Engineer: The target is a PLD-like domain-containing protein from an unclassified Candidatus Kentron, possibly just one domain of it.

Target sequence: MLFDINNLAGPTLSRKIGAASPVPGNRFIARICQTETPIEKAFPSLEKGFDYPFATSGGWSTHDLIFRCLDIIGPARLFAATWSAGQEVTQLILNKMADGTLKEIHCLADIRVKVNNPDFVALAQQSFTSFRISAVHAKIFTLQNDEWSISCVSSANWTHNPRIEAGHLSTNKQVADFHTDWIRREIQDKEPFGRNVVKATKLHKQNKG

The starting binder is a 72-residue minibinder: HMTLPEQQKKLQAARDLMIEIQQMQREVARRDESGEMPPDEAAFHMGNLQEIYADLQEKEAELEEAIARAKQ

A model of the two together, with the target as the first chain:
């Protein structure tokens, strides 16, 4: 799995960018969602080994897409980067973990989420299968089980946006494995850039108080 | 939609994080000067930290204005 670590390197992504390895092309189906297209109409089904480029004007959010995918493929594991949500949406996602629809939730979040969505941080730290805060701007999720592999890279965070957003959903296993692998490695990094500095800030605040 | 106590809590969180970012900037500078970090890597991290800090400054200003209006 990790023979070409330079192409999949987790903690060195910010230091050195290796050449991307080519993967075989997928068949694809373009999805162009009009402003008020419901998620079920935008994604009525999925086929294995296909790519689904899409654009939307805010008729649904990333968590709606995740839930739609789960309706189609059944229970799965979720890996996500730069994900955050309000307290209500986060609770909906945890309910799907509690009922077994989401087997595992692994999340890499950007450090600014500590300000923008502190309730999400608290719930994720308490309840997600794994959770780490870092300096990350990627907006991606993967959903995988024994039968299906889905990845989605998009311009949108996990909040409702009234603007035009674009993304690319793929059912290609190699693509999902690639994203899951680097997200997992970033979550597991023992000395993440942001975590070490956050601890130093807490010491400074105590000395001034 | 945020309440005044929620706005005040968010403002303090933004200020606390701005202090954390400044400490990260100092640590990147220290590692650059000591040779523990290559200069191009240090510049990359410093650029990211400066961008995050600017975003937090903007958020701080927005919250300060909103809190001031809520007290009128």
């Amino acid at each position: 799995m990790l023979f070409d670590i330079n192409n999949l390197a987790g903690p060195t992504l910010s230091r050195k960018i290796g050449a991307a390895s080519p993967v075989p092309g997928n068949r694809f189906i373009a999805r162009i969602c009009q402003t008020e297209t419901p998620i079920e109409k935008a994604f009525p089904s999925l086929e294995k080994g296909f790519d689904y480029p899409f654009a939307t004007s805010g008729g649904w959010s990333t968590h709606d897409l995740i839930f739609r995918c789960l309706d189609i493929i059944g229970p799965a594991r979720l890996f996500a980067a730069t994900w955050s949500a309000g307290q209500e949406v986060t609770q909906l996602i945890l309910n799907k973990m509690a009922d077994g629809t989401l087997k595992e939730i692994h999340c890499l979040a950007d450090i600014r989420v500590k300000v923008n969505n502190p309730d999400f941080v608290a719930l994720a730290q308490q309840s997600f299968t794994s959770f780490r805060i870092s300096a990350v701007h990627a907006k991606i999720f993967t959903l995988q089980n024994d039968e299906w592999s889905i990845s989605c890279v998009s311009s949108a965070n996990w909040t409702h946006n009234p603007r035009i957003e674009a993304g690319h959903l793929s059912t290609n296993k190699q693509v999902a494995d690639f994203h899951t692998d680097w997200i997992r490695r970033e979550i597991q990094d023992k000395e993440p850039f942001g975590r070490n500095v956050v601890k130093a800030t807490k010491l400074h605040k105590q000395n001034k108080g | 939609h945020m309440t005044l106590p929620e706005q005040q809590k968010k403002l303090q969180a933004a200020r606390d994080l701005m202090i954390e970012i400044q400490q990260m900037q100092r640590e990147v500078a220290r590692r650059d000067e000591s040779g523990e970090m290559p200069p191009d890597e240090a510049a990359f991290h410093m650029g990211n930290l400066q961008e995050i800090y600017a975003d937090l400054q903007e958020k701080e200003a927005e919250l300060e204005e909103a809190i001031a209006r809520a007290k009128q």

Where does it sit?

Analyst: Its two helices lie against a target helix bearing I111, R112, K114 and V115, and a loop around F193. The binder's A14, L17, I52 and L56 cover the hydrophobic I111 and V115, while its E20 and D55 form salt bridges with K114 and R112. All structures and outcomes here are computed, so experiments could tell a different story.

Engineer: What's L17K+M24L+I52V+K59N likely to do to binding?

Analyst: Likely diminish it sharply. No reliable pose emerges. Binder L17 normally rests on the target's I111 and V115, M24 on V197, and I52 on I111 and R112, while K59 is peripheral. Burying a lysine at 17 is a plausible cause, but the mutations can't be separated.

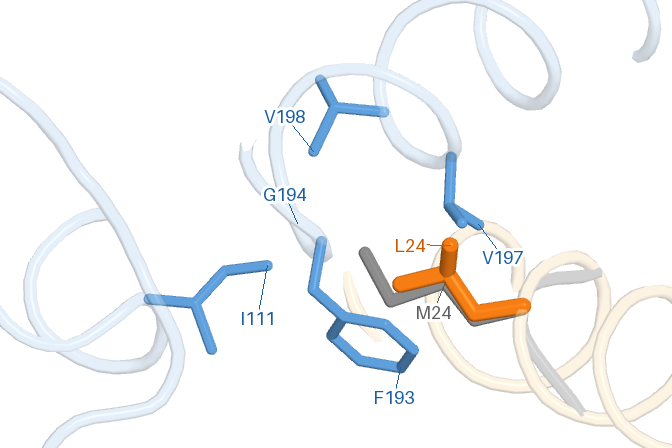
M24L, overlaid on the earlier pose near target I111, F193 and V197, with the old side chain gray, the new one orange and target residues blue. Here and below, any dashes link polar atoms that lie close in one sampled model; the text follows the consensus of the predictions, so the two can differ.

Engineer: Does K10M retain, exceed or fall short of the starting design's binding?

Analyst: It's predicted to exceed it, and becomes the current lead. In the first helix, K10 packs against target V115 and hydrogen-bonds to the N116 backbone; methionine only grazes both. The binder shifts, bringing its R31 onto target F193 and taking L49 off. The benefit may come from that repositioning, since the local contacts don't explain it.

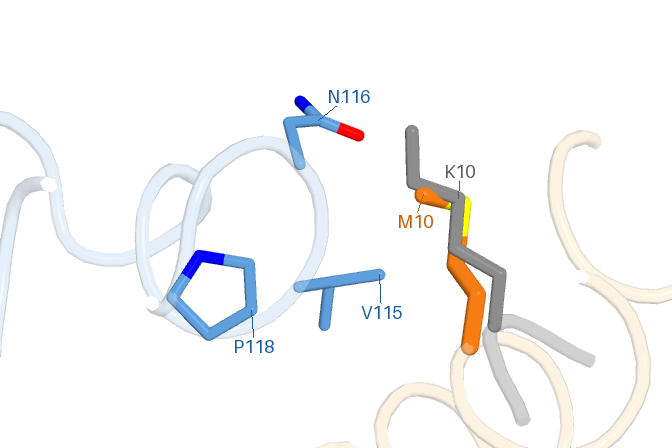
K10M beside target V115, N116 and P118.

Engineer: Would A13S be a step backward?

Analyst: No, more like standing still in the predictions, so the lead stays. The pose moves, but either small side chain only brushes target K114 and V115, and the hydroxyl finds no evident role.

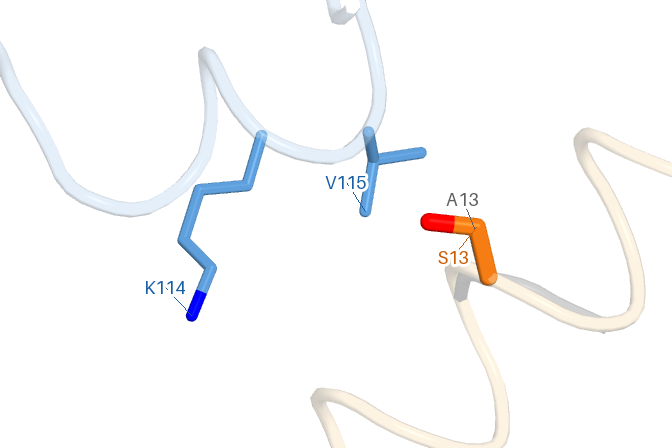
A13S near target K114 and V115, with the old binder overlaid on the new pose.

Engineer: What's E41F likely to do?

Analyst: Likely diminish binding, so it isn't kept. E41, in the second helix, lies loosely near target R15 and the F193 to R195 loop. Phenylalanine packs against V197 and A200 instead, and the binder shifts. An acid may suit these arginine-rich surroundings better than a ring does.

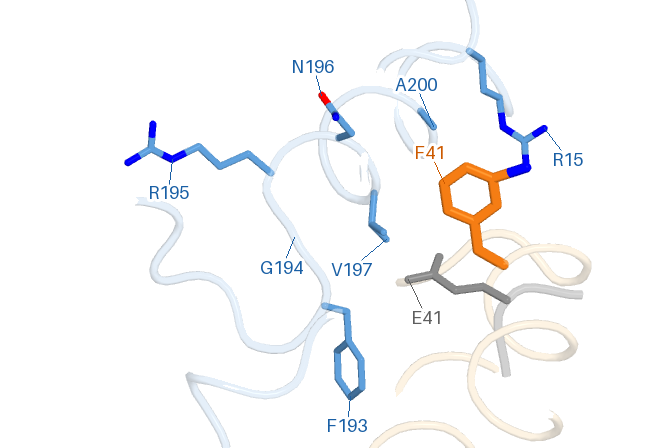
E41F with target R15, F193, R195, V197 and A200.

Engineer: How does D55F compare with the current lead?

Analyst: Its predicted binding falls far short, with no dependable pose. Binder D55 forms a salt bridge with target R112. Phenylalanine removes the charge and adds bulk, which suggests this spot needs a compact acid.

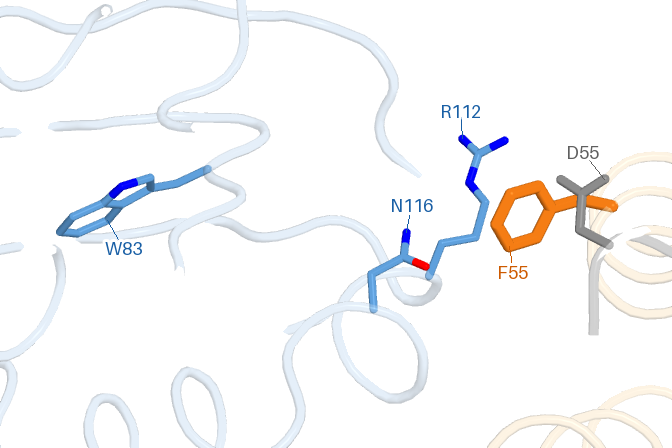
D55F near target W83, R112 and N116.

Engineer: Would L49A set the binder back?

Analyst: No, it's a predicted step forward, and the new lead. L49, in the second helix, only skims target L8, and alanine only skims F193. But the binder resettles: F44 now packs on target F193 and R195, and H45 on P192, while V28 and R31 leave F193. The smaller side chain probably lets the second helix seat against the loop.

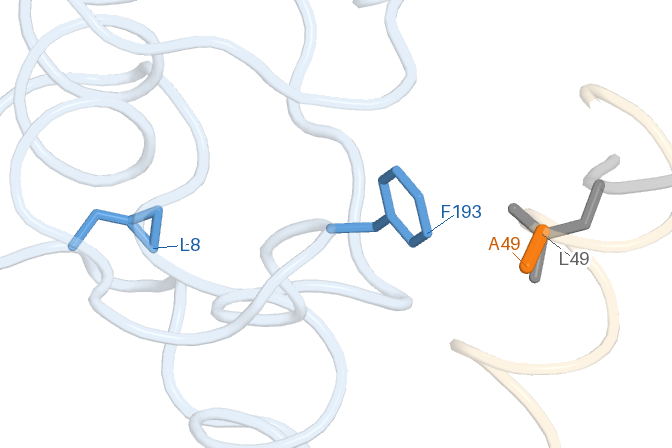
L49A with target L8 and F193.

Engineer: What's the likely effect of E20A+D40R+F44A+D55E?

Analyst: Much weaker predicted binding, with no trustworthy pose. Alanines remove binder E20's bridge to K114 and F44's packing on F193 and R195. D40, whose backbone hydrogen-bonds to target R195, turns positive beside that arginine, and the acid facing R112 lengthens. Any of these could contribute.

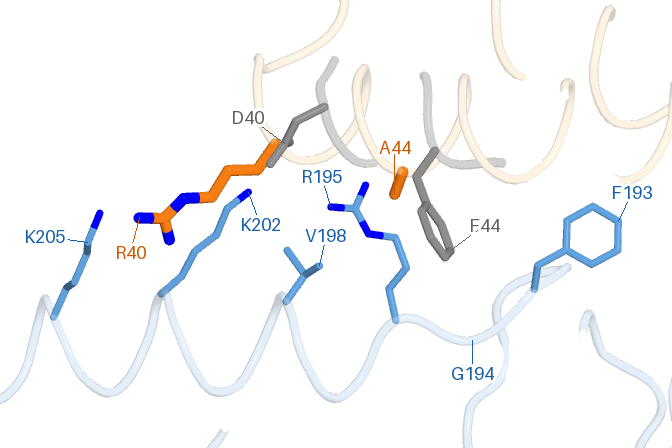
F44A and D40R, overlaid on the earlier pose near target F193, G194 and R195.

Engineer: Does A29E+A49L match, beat or trail the current lead?

Analyst: It trails in predicted binding. Position 29 has no lasting target contact either way, and the restored leucine loses alanine's light touch on F193. The binder shifts: M37 reaches target F193, but M24 leaves it, and F44 leaves both F193 and R195. That fits a need for room at 49, though A29E may share the blame.

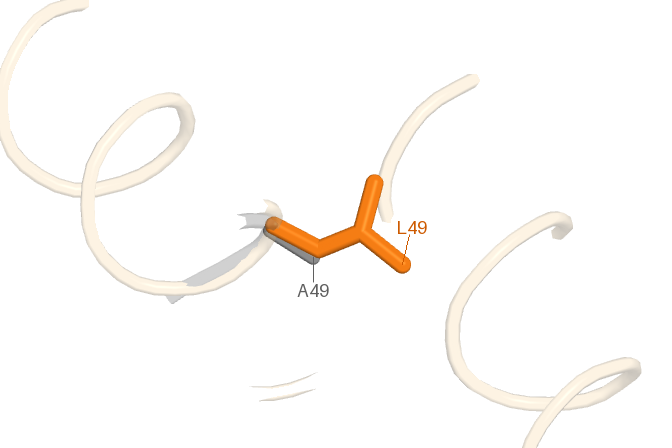
A49L, with the old binder overlaid on the new pose and no target residue near enough to draw.

Engineer: Would E20K+E41G+N48F+K59M be a step backward?

Analyst: Yes, predicted binding worsens greatly, and no convincing pose remains. E20K sets a positive charge against target K114. N48F puts a large ring where asparagine fits against target A135 and F193. E41 and K59 make only glancing contacts, though glycine could loosen the helix. No single cause is isolated.

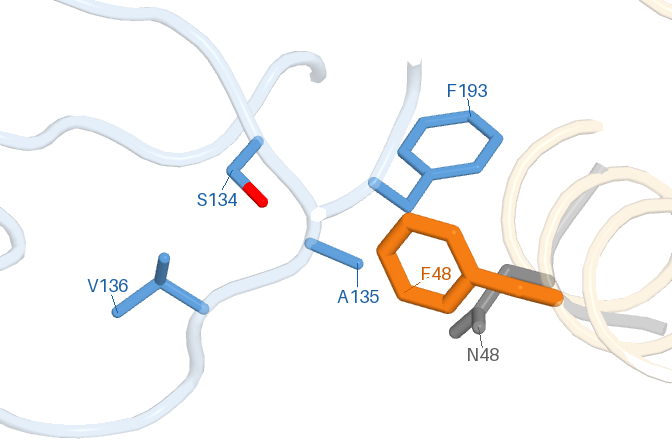
N48F, overlaid on the earlier pose near target A135 and F193.

Engineer: What's A13S likely to do now that the lead carries L49A?

Analyst: Likely nothing, and it isn't adopted. Binder A13 now packs against target V115, and serine does the same. Their similar size seems to be enough.

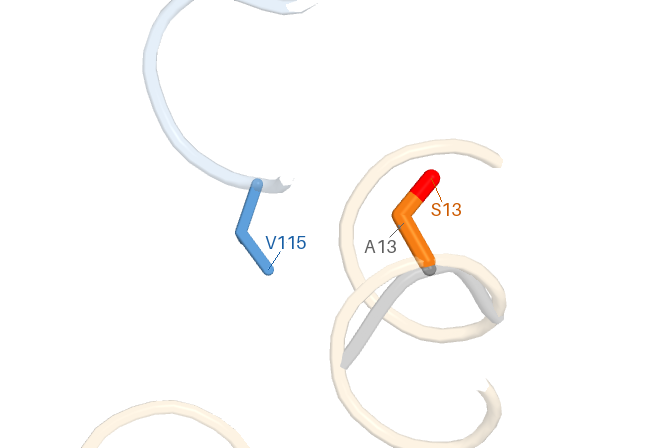
A13S beside target V115, with the old binder overlaid on the new pose.

Engineer: Does Q7M+F44H retain, exceed or fall short of the lead's binding?

Analyst: It's predicted to exceed it, and both mutations carry forward. Neither residue at 7 holds a target contact. At 44, histidine keeps phenylalanine's packing on target R195 but gives up F193. A smaller, polar ring may suit the loop's exposed backbone, but the contacts show no clear gain and neither mutation can take sole credit.

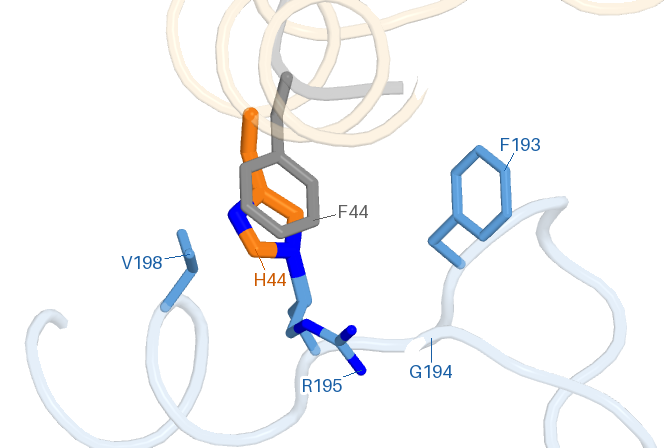
F44H with target F193, G194, R195 and V198.

Engineer: Would I21L+E51D+I52V+L56V lose ground?

Analyst: No, it gains ground in the predictions and becomes the current lead. V52 keeps isoleucine's packing on target I111 and R112 but drops F193. V56 settles onto V115, which leucine had been only grazing. L21 and D51 lightly touch I111 and R112, respectively.

Elsewhere, binder K9 gains a salt bridge with target D119, L17 adds packing on K114, and A13 comes off V115. Binder E41 also escapes the like charge of target E191. Shorter side chains may allow a closer fit, but the credit belongs to the set.

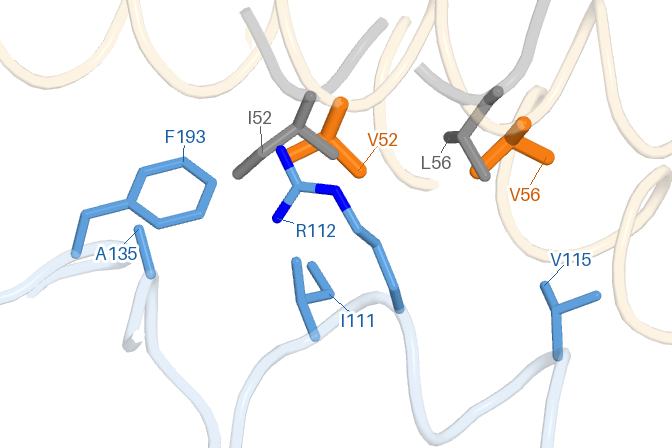
I52V and L56V with target I111, R112, V115 and F193.

Engineer: What's E20W likely to do to binding?

Analyst: Likely diminish it drastically; the binder has no credible pose. This mutation alone replaces the acid paired with target K114 with a bulky, neutral ring. That points to the salt bridge as an anchor, although crowding could contribute.

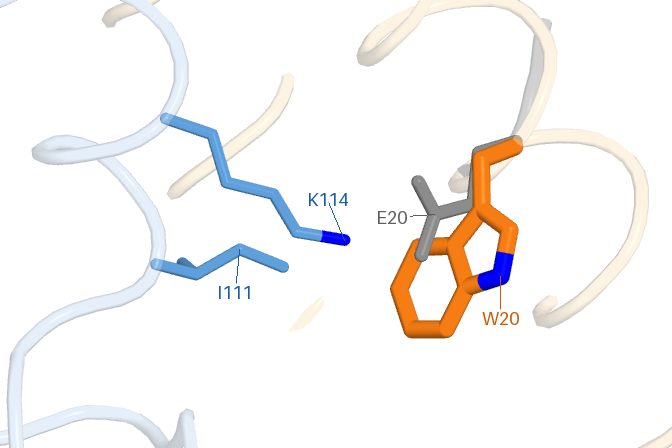
E20W, overlaid on the earlier pose near target I111 and K114.

Engineer: Where does A13G+L17M+E20N+V28I stand against the lead?

Analyst: Far short in predicted binding, again without a settled pose. Binder A13 and V28 make only faint contacts, but L17 packs on target I111, K114 and V115, and E20 bridges to K114. Asparagine is close to glutamate in size but uncharged, so the result fits a need for charge at 20, without excluding the other mutations.

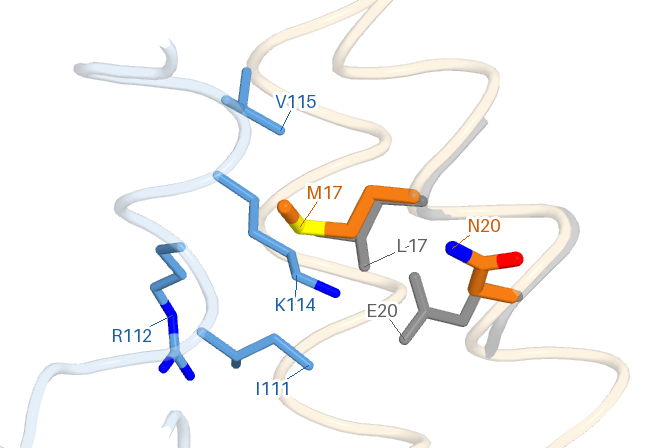
L17M and E20N, overlaid on the earlier pose near target I111, K114 and V115.

Engineer: Would H45N be a step backward?

Analyst: Yes, predicted binding worsens. Binder H45 packs on target P192 and F193 and hydrogen-bonds to the F193 backbone. Asparagine keeps the F193 contacts and adds a bond to the G194 backbone, but loses P192. Binder H44 switches its backbone partner from G194 to F193, M37 meets target E191, E41 comes unfavorably near that same acid, and V56 leaves V115. The ring's shape seems worth more than another hydrogen bond.

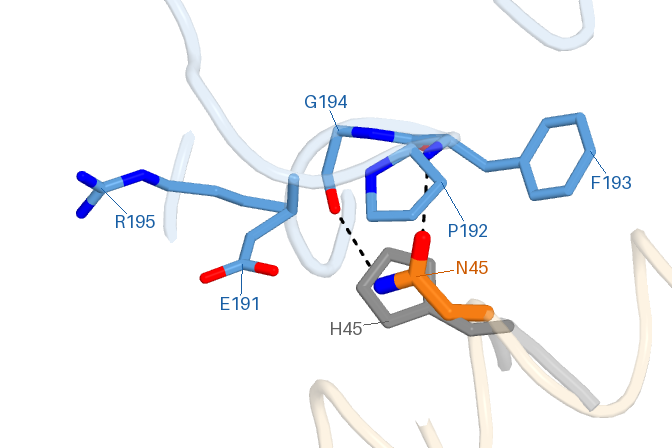
H45N against the target loop from E191 to R195.

Engineer: What would D40E+H44F+H45R+V56L likely do?

Analyst: Likely weaken binding a great deal. F44 can't make histidine's hydrogen bond to the target's G194 backbone. R45 bonds there instead, but gives up H45's hold on P192 and F193. L56 only brushes V115, and E40 only brushes R15. The binder shifts, losing K9's bridge to D119 and E41's packing on R195. Losing both histidines plausibly matters, though their share is uncertain.

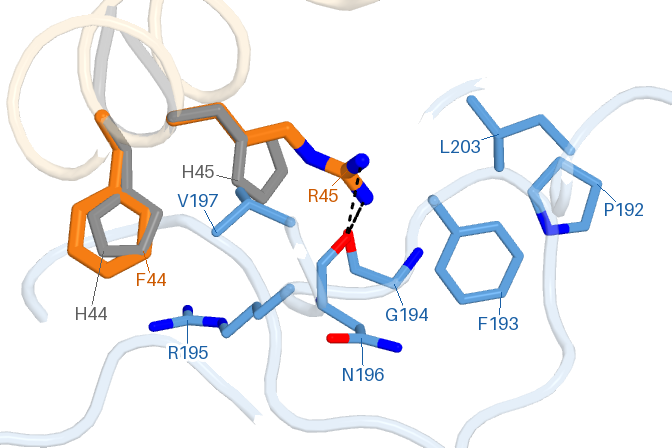
H45R and H44F near target P192, F193, G194 and R195, with the old binder overlaid on the new pose.

Engineer: Does A49L alone retain, exceed or fall short of the lead's binding?

Analyst: It's predicted to fall far short. Leucine packs on target F193, which alanine only skims, but the binder moves. Its M24 loses P192, E41 loses its packing on R195, and H44 loses its bond to G194. As with the earlier comparisons at 49, the larger side chain appears to keep its neighbors from seating on the loop.

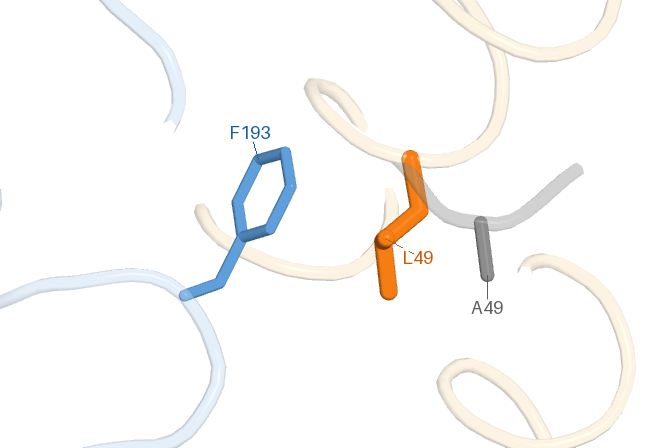
A49L beside target F193.

Engineer: Would M10H+N48V set things back?

Analyst: No, predicted binding is about level, so the lead stays. H10 hydrogen-bonds to the target's V115 backbone and packs on P118, more than methionine's light contact offers. V48 packs on F193 as asparagine does, while binder E41 loses its packing on R195. Gains and losses may cancel, or both positions may simply be tolerant.

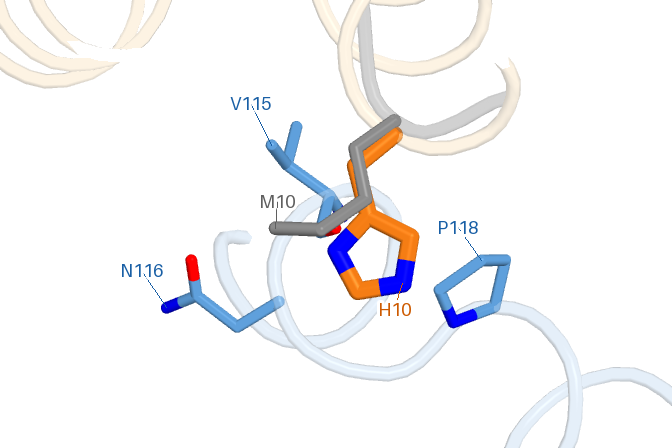
M10H with target V115, N116 and P118.

Engineer: Which design comes out best overall?

Analyst: The one carrying Q7M+K10M+I21L+F44H+L49A+E51D+I52V+L56V. It's predicted to bind far better than the start, with a confidently modelled interface.

Its sequence is: HMTLPEMQKMLQAARDLMIELQQMQREVARRDESGEMPPDEAAHHMGNAQDVYADVQEKEAELEEAIARAKQ

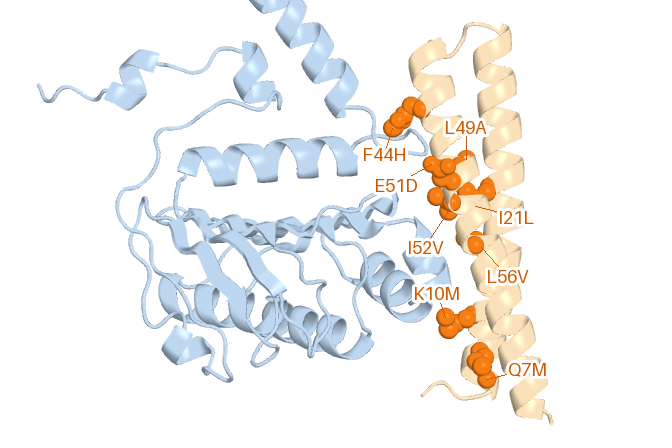
The whole final complex, with the target pale blue, the binder pale orange and side chains that differ from the start as orange spheres.

Engineer: What does this target want from a binder?

Analyst: On the target helix, the predictions favor a hydrophobic patch flanked by acids. Binder A14, L17, V52 and V56 cover the I111 and V115 surface, while E20 pairs with K114 and D55 with R112. Every variant altering either acid loses its pose, though only the aromatic replacements appear alone. Further salt bridges join binder K9 to D119, R31 to E191 and E41 to R195.

At the target loop, they favor packing combined with backbone hydrogen bonds. Binder M24 and H45 lie against P192 and F193, N48 adds packing on F193, and H44 and H45 bond to the G194 and F193 backbones. Position 49 does best small, and 13 accepts alanine or serine.

They disfavor aromatic replacements at 20, 41 and 55, leucine at 49, and giving up the histidine at 45. A new contact at one position can come with a predicted loss in binding when its neighbors are displaced.